# Minibinder design against a Planctomycetota Rieske protein

The target is a Rieske (2Fe-2S) protein, or possibly one domain of it, from a Planctomycetota bacterium. The binding site spans several strands and their neighboring loops, mixing hydrophobic side chains with polar and charged ones. The binder is a helical miniprotein of 76 residues. All structures and effects on binding described here are computed, and none has been tested experimentally.

Target sequence: MPLVRLCSIEEAPAPGKGAHFDVGDGPGIALFNVNGEFRAVEDNCPHMHAPLHDAICARGVITCLWHGWQFDLKTGVSLMSDRIRVKIYDVRLEGNAVFVDVPVSV

Starting binder: QHLWELHLERFRERFARDDSPEVRRRVRERAEIIEGVARRLKRVPGFTEEEIAEIARQLVEHATREIERLIERLNQ

In the starting model, the binder's second helix presents Arg30, Ile33, Val37, Arg40 and Leu41 to the target's Thr63, Trp66, His67, Gly68, Gln70 and Met80. The binder's next loop carries Gly46 and Phe47, which lie near the target's Arg59. Its third helix supplies Glu51, Ile55, Gln58, Leu59 and His62, which between them meet the target's Ile56, Arg59, Thr63 and Leu65. Each variant mutates the running best, initially the starting binder.

1. A change is made to the binder: L59A. The predicted outcome for binding is a decline. Leu59, on the binder's third helix, rests against the target's Ile56, Thr63 and Leu65, whereas alanine only grazes Ile56. The binder's Val44 gains contact with the target's Leu79, but this apparently cannot offset the lost hydrophobic packing. The mutation is dropped.

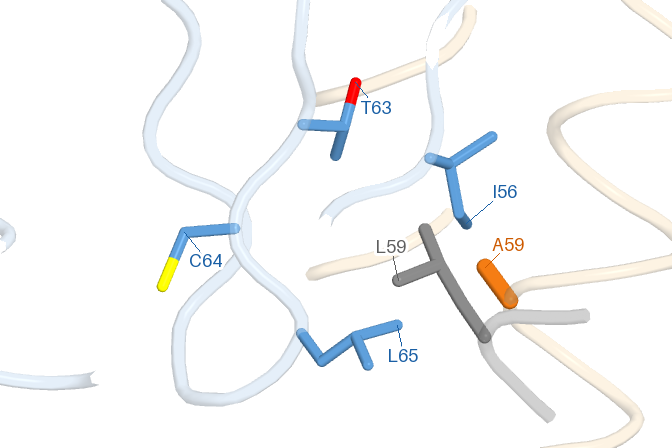
L59A beside target Ile56, Thr63 and Leu65, with the old side chain gray, the new one orange and target residues blue. Only one of the repeated predictions is pictured each time, with dashes for its possible hydrogen bonds; the discussion ignores those that don't recur across predictions.

2. R40F yields a binder that, compared to the running best, is predicted to grip the target about as firmly. Arg40, on the binder's second helix, hydrogen bonds to the target's Gln70 and Gly68 backbone and touches Met80. Phenylalanine gives up those bonds but lies against Gln70, Leu79 and Met80, so nonpolar contact may substitute for polar contact here. The binder's Val44 also gains target Leu79, while its Val37 loses target Thr63. Arg40 stays.

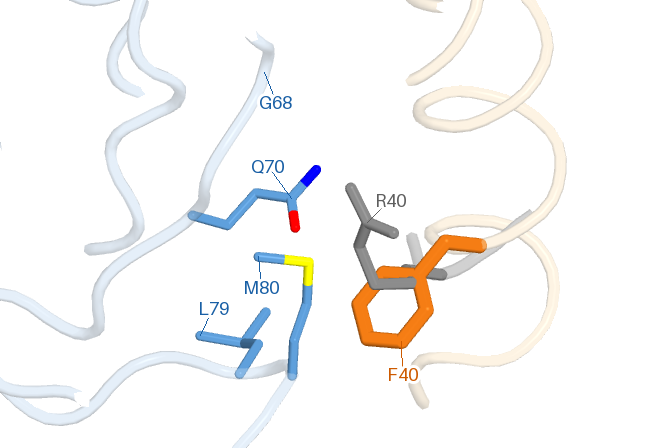
R40F with target Gly68, Gln70, Leu79 and Met80.

3. L59H may render the binder, relative to the running best, less potent at binding in the model. Histidine keeps contact with the target's Ile56 and hydrogen bonds to the Leu65 backbone, but loses leucine's packing against Thr63 and Leu65. A polar ring seems a poor exchange in this largely nonpolar spot, and Leu59 is kept.

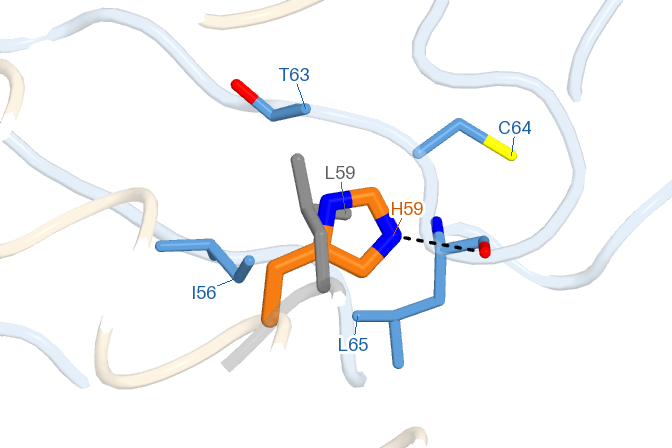
L59H with target Ile56, Thr63, Cys64 and Leu65.

4. The next change is V37L, and the computed outcome is a steep decline in binding. Val37, on the binder's second helix, sits snugly against the target's Thr63, Gly68 and Gln70. Leucine, though larger, only brushes them, and the binder's Arg40 loses its bond to the Gly68 backbone. The extra bulk probably keeps the helix from seating closely. Val37 stays.

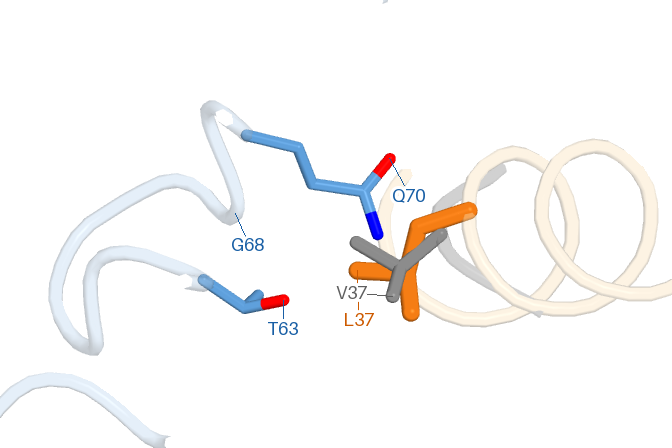
V37L with target Thr63, Gly68 and Gln70.

5. E51W yields a binder expected to hold the target about as firmly as the running best. The binder's Glu51 lies along the target's Arg59 and forms a salt bridge with it. Tryptophan loses the charge pairing but covers both Ala58 and Arg59, and this broader contact plausibly compensates. The mutation is not adopted.

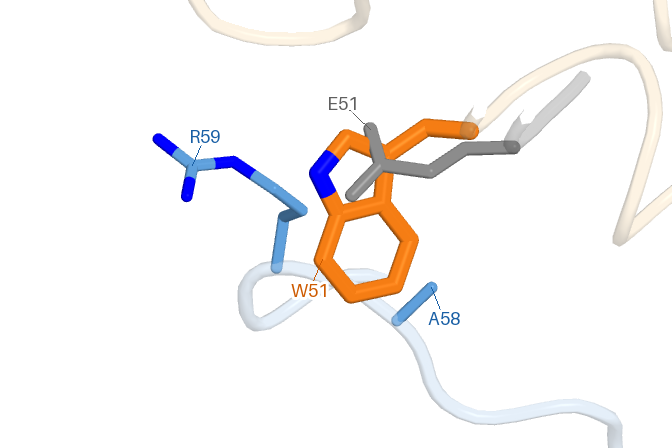
E51W with target Ala58 and Arg59.

6. R40K may leave the binder less potent than the running best, according to the prediction. Lysine keeps the charge but loses the hydrogen bonds to the target's Gly68 and Gln70, along with the Met80 contact, and makes only glancing contact with Gln70 and Leu79. Charge alone appears insufficient, since lysine supplies neither arginine's bonds nor phenylalanine's packing. Arg40 is retained.

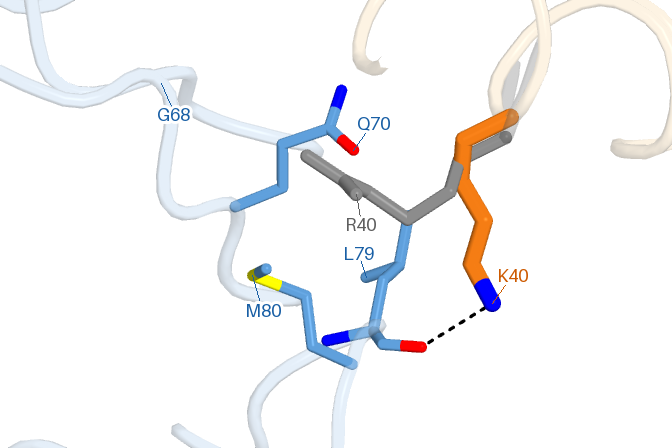
R40K with target Gly68, Gln70, Leu79 and Met80.

7. The binder receives R40K+F47Y+L59M. The predicted outcome is a large decline. Its Lys40 touches the target's Met80 but makes none of arginine's hydrogen bonds. In the binder's loop, Phe47 covers target Ala58, Arg59 and Val61, whereas tyrosine keeps only Arg59. Binder Met59 merely skims the patch that leucine fills, and binder Val37 loses target Thr63. Contact thins at every mutated position, so no single mutation can be blamed. All are dropped.

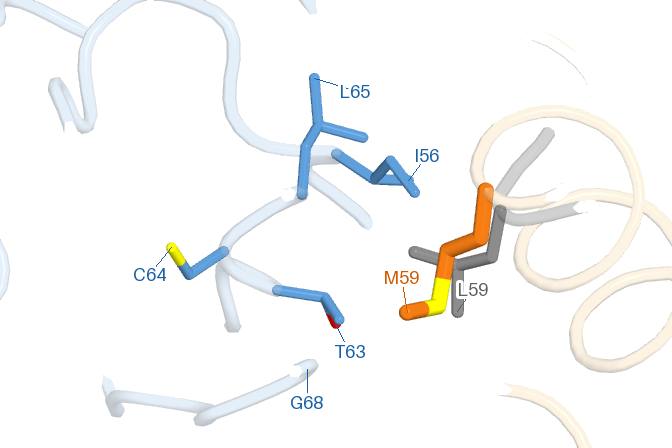
L59M with target Ile56, Thr63, Cys64, Leu65 and Gly68.

8. E51R yields a binder predicted to grip less firmly than the running best. The new arginine still touches the target's Arg59, but the salt bridge gives way to positive charges at close range. Since neutral tryptophan is tolerated here, repulsion is a likelier cause than the missing bridge alone. Glu51 stays.

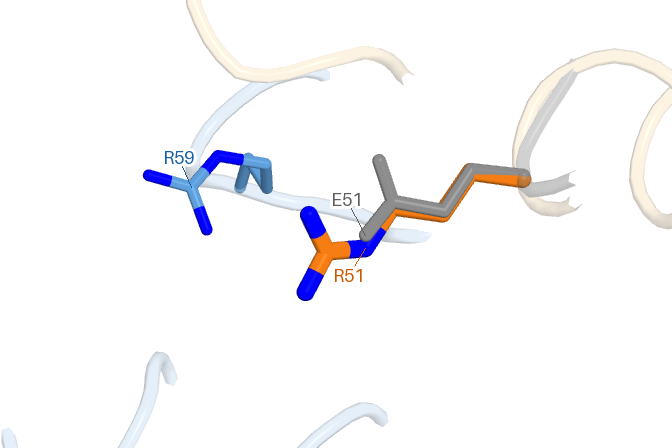
E51R with target Arg59.

9. I33L+F47Y+L59F may make the binder far less potent than the running best, as modeled. The binder's Leu33 meets the target's His67, just as isoleucine does. Its Tyr47 keeps target Arg59 and Val61 and hydrogen bonds to the Ala58 backbone, while its Phe59 keeps leucine's partners and adds target Gly68. These contacts do not explain the loss, and the mutations are discarded together.

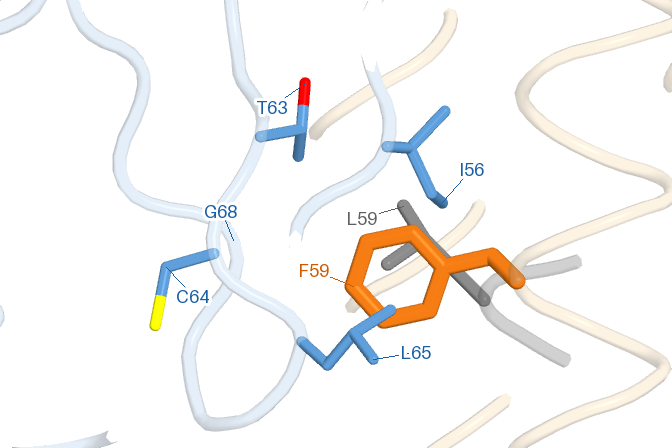
L59F with target Ile56, Thr63, Leu65 and Gly68.

10. The change is G46E+F47W+Q58V, and predicted binding is essentially unchanged. The binder's Glu46 preserves glycine's hydrogen bond to the target's Arg59, which uses the binder backbone and so needs no particular side chain. Binder Trp47 covers target Ala58, Arg59 and Val61 as phenylalanine does, and binder Val58 takes over glutamine's contact with target Ile56. Although binder Val37 loses target Thr63, the set seems tolerated. It is not carried forward.

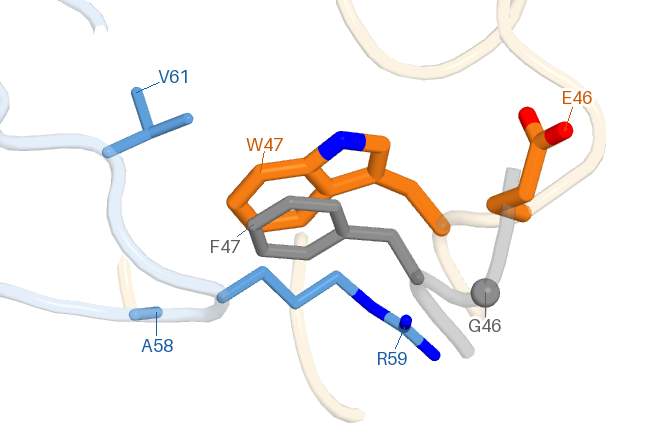
F47W and G46E with target Ala58, Arg59 and Val61.

11. R26F yields a binder that, compared to the running best, is predicted to grip the target more firmly. Position 26 is on the binder's second helix, and neither arginine nor phenylalanine makes lasting contact with the target. The binder's Arg30 even loses its hydrogen bond to the backbone of target Trp66. The contacts do not account for the gain, though an effect on the binder's own fold is possible. This variant becomes the running best.

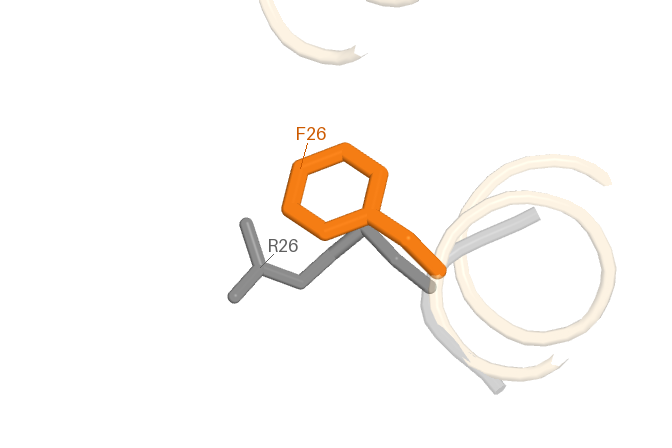
R26F, with no target residue near enough to draw.

12. R30E+E51Q+Q58K is computed to leave the binder much less potent than the running best. Beforehand, the binder's Arg30 grazes target Trp66 and His67, its Glu51 pairs with target Arg59, and its Gln58 touches target Ile56. The variant cannot be placed reliably on the target, so its contacts are unknown. Glutamine cannot form the salt bridge, but variant 5 manages without it, and the cause remains open. The set is dropped.

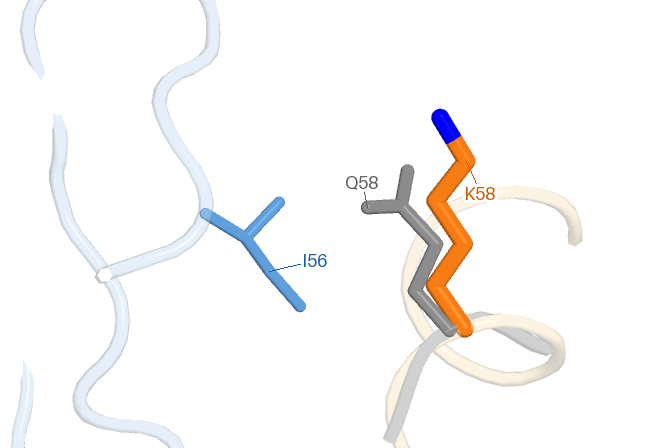
Q58K near target Ile56, with the variant laid onto the earlier design's pose.

13. A change is made to the binder: L59R. The modeled outcome is a sharp decline. Arginine still touches the target's Ile56 and Leu65 and adds hydrogen bonds to the Cys64 and Leu65 backbone, but it loses Thr63. As with histidine, new bonds do not seem to repay the cost of putting a polar group where leucine fits. Leu59 remains.

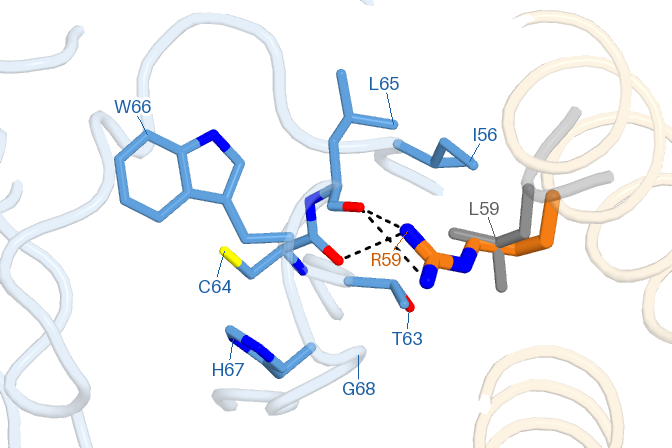
L59R with target Ile56, Thr63, Cys64 and Leu65.

14. I55M yields a binder expected to grip far less firmly than the running best. Ile55, on the binder's third helix, lies against the target's Ile56, and methionine keeps that contact while also reaching Thr63. The contacts give no clear reason for the loss, although a longer, more flexible side chain may suit the space poorly. The mutation is dropped.

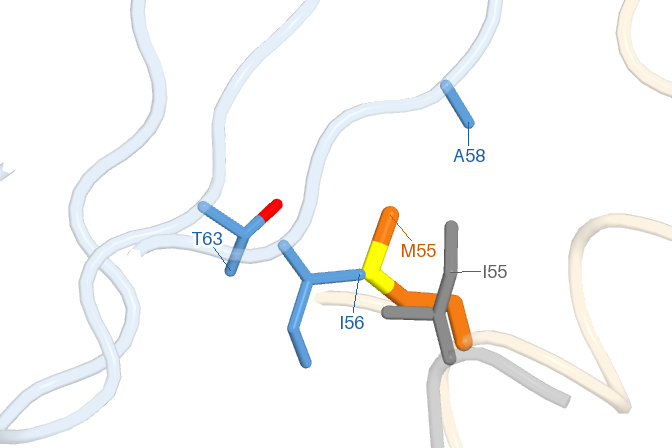
I55M with target Ile56, Ala58 and Thr63.

15. Q1L+V44R+I55V may render the binder more potent than the running best, by prediction. Val44, in the binder's loop, only brushes the target's Leu79, whereas arginine lies against Val61 and Leu79 and forms a salt bridge with Asp72. Binder Val55 keeps the contact with target Ile56, and position 1 makes no steady contact either way. The binder's Arg40 gains target Leu79, while its Leu41 loses target Gln70. Arg44 is a plausible source of the gain, but no variant isolates it. All three mutations enter the running best.

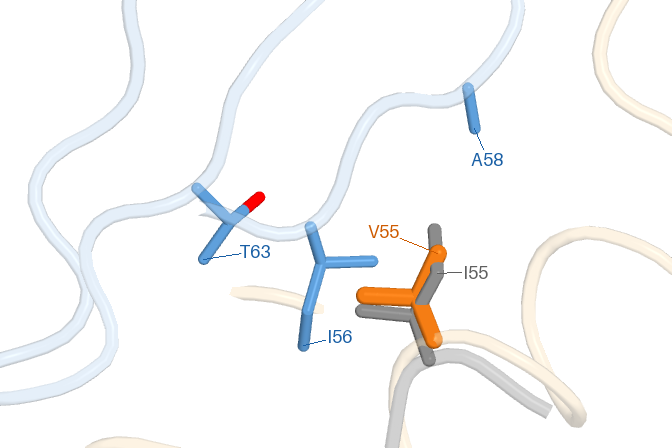
I55V with target Ile56, Ala58 and Thr63.

16. The binder receives T64S, and the computed outcome is no appreciable change. This position on its third helix has no lasting target contact as threonine or serine, so removing a methyl group probably matters little. Thr64 stays.

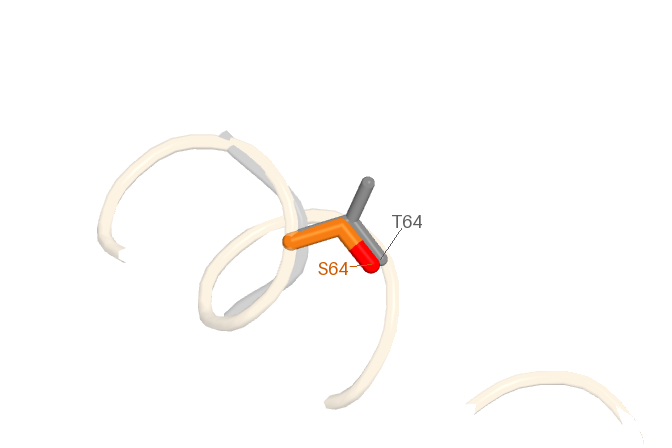
T64S, with no target residue near enough to draw.

17. R40S+E51K+L59E yields a binder predicted to hold the target far less firmly than the running best. No reliable bound arrangement emerges, so explanations rest on the old contacts. Serine is probably too short to replace arginine's bonds to target Gly68 and Gln70, lysine would face the like charge of target Arg59, and glutamate would bring charge to the patch around target Ile56 and Leu65. Their separate effects are unknown, and none is kept.

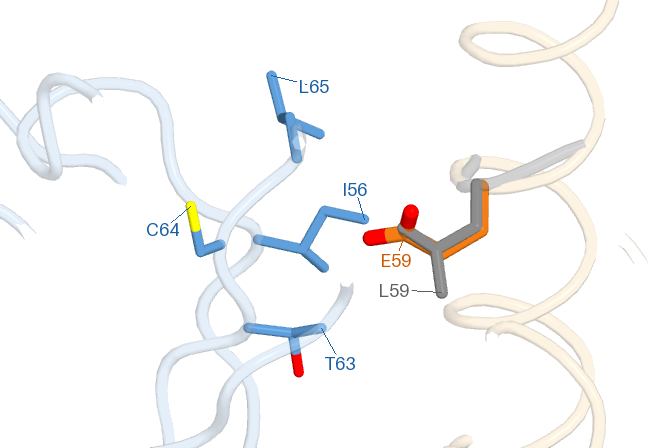
L59E near target Ile56, Thr63 and Leu65, with the variant laid onto the earlier design's pose.

18. V37T+F47I+L59V may make the binder much less potent than the running best in the model. Its Thr37 keeps valine's partners and adds a backbone hydrogen bond to target Gln70. However, its Ile47 loses target Ala58 and Val61, and its Val59 only grazes target Ile56 and Thr63. Elsewhere, binder Arg44 trades target Leu79 for a bond to the Arg59 backbone, and binder Val55 and His62 gain target Thr63 and Trp66, respectively. Reduced hydrophobic coverage may outweigh these additions. The set is discarded.

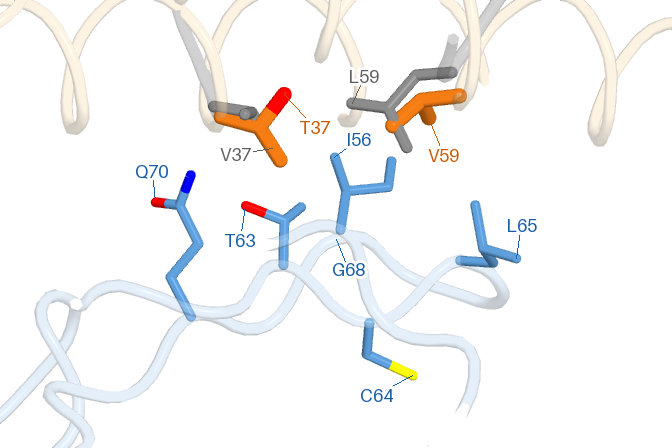
V37T and L59V with target Ile56, Thr63, Leu65, Gly68 and Gln70.

19. The change is H62F, and the predicted outcome for binding is about the same. His62, on the binder's third helix, touches the target's Leu65. Phenylalanine also reaches Trp66, and the binder's Arg30 gains a hydrogen bond to the Leu65 backbone. The added contacts bring no clear benefit, suggesting that either ring serves. His62 is retained.

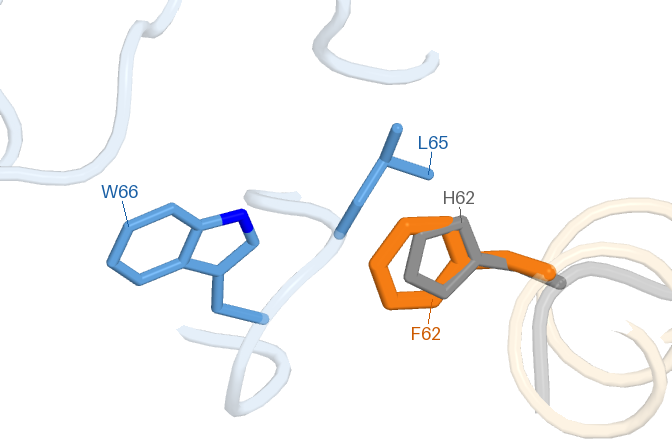
H62F with target Leu65 and Trp66.

The best design overall is variant 15, which carries Q1L+R26F+V44R+I55V relative to the start. It is predicted to bind far better than the starting binder, and its interface is modeled with confidence.

Final binder: LHLWELHLERFRERFARDDSPEVRRFVRERAEIIEGVARRLKRRPGFTEEEIAEVARQLVEHATREIERLIERLNQ

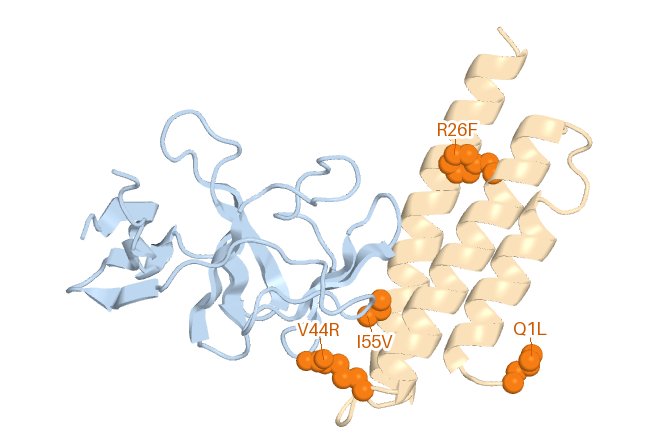
The final complex, with the target pale blue, the binder pale orange and side chains that differ from the start as orange spheres.

The predictions favor a closely fitted hydrophobic center. Binder position 59 does best as leucine, against the target's Ile56, Thr63 and Leu65, and smaller, polar or charged replacements are best avoided. Position 37 favors compact valine over leucine beside target Thr63, Gly68 and Gln70. Position 55 accommodates isoleucine or valine against target Ile56, but not methionine. At position 47, phenylalanine covers target Ala58, Arg59 and Val61, as does tryptophan within a tolerated combination.

Around this center, the models favor arginine at binder position 40 to bond with target Gly68 and Gln70, with phenylalanine comparable and lysine poorer. Position 51 suits glutamate or tryptophan, and should avoid positive charge beside target Arg59. Arginine at 44 pairs with target Asp72, though its benefit is seen only in combination, and Phe26 helps without steady target contact. Binder Ile33, the Gly46 backbone, Gln58 and a ring at 62 complete the interface. Extra hydrogen bonds or contacts alone do not reliably improve predicted binding, especially when they displace well-fitted hydrophobic packing.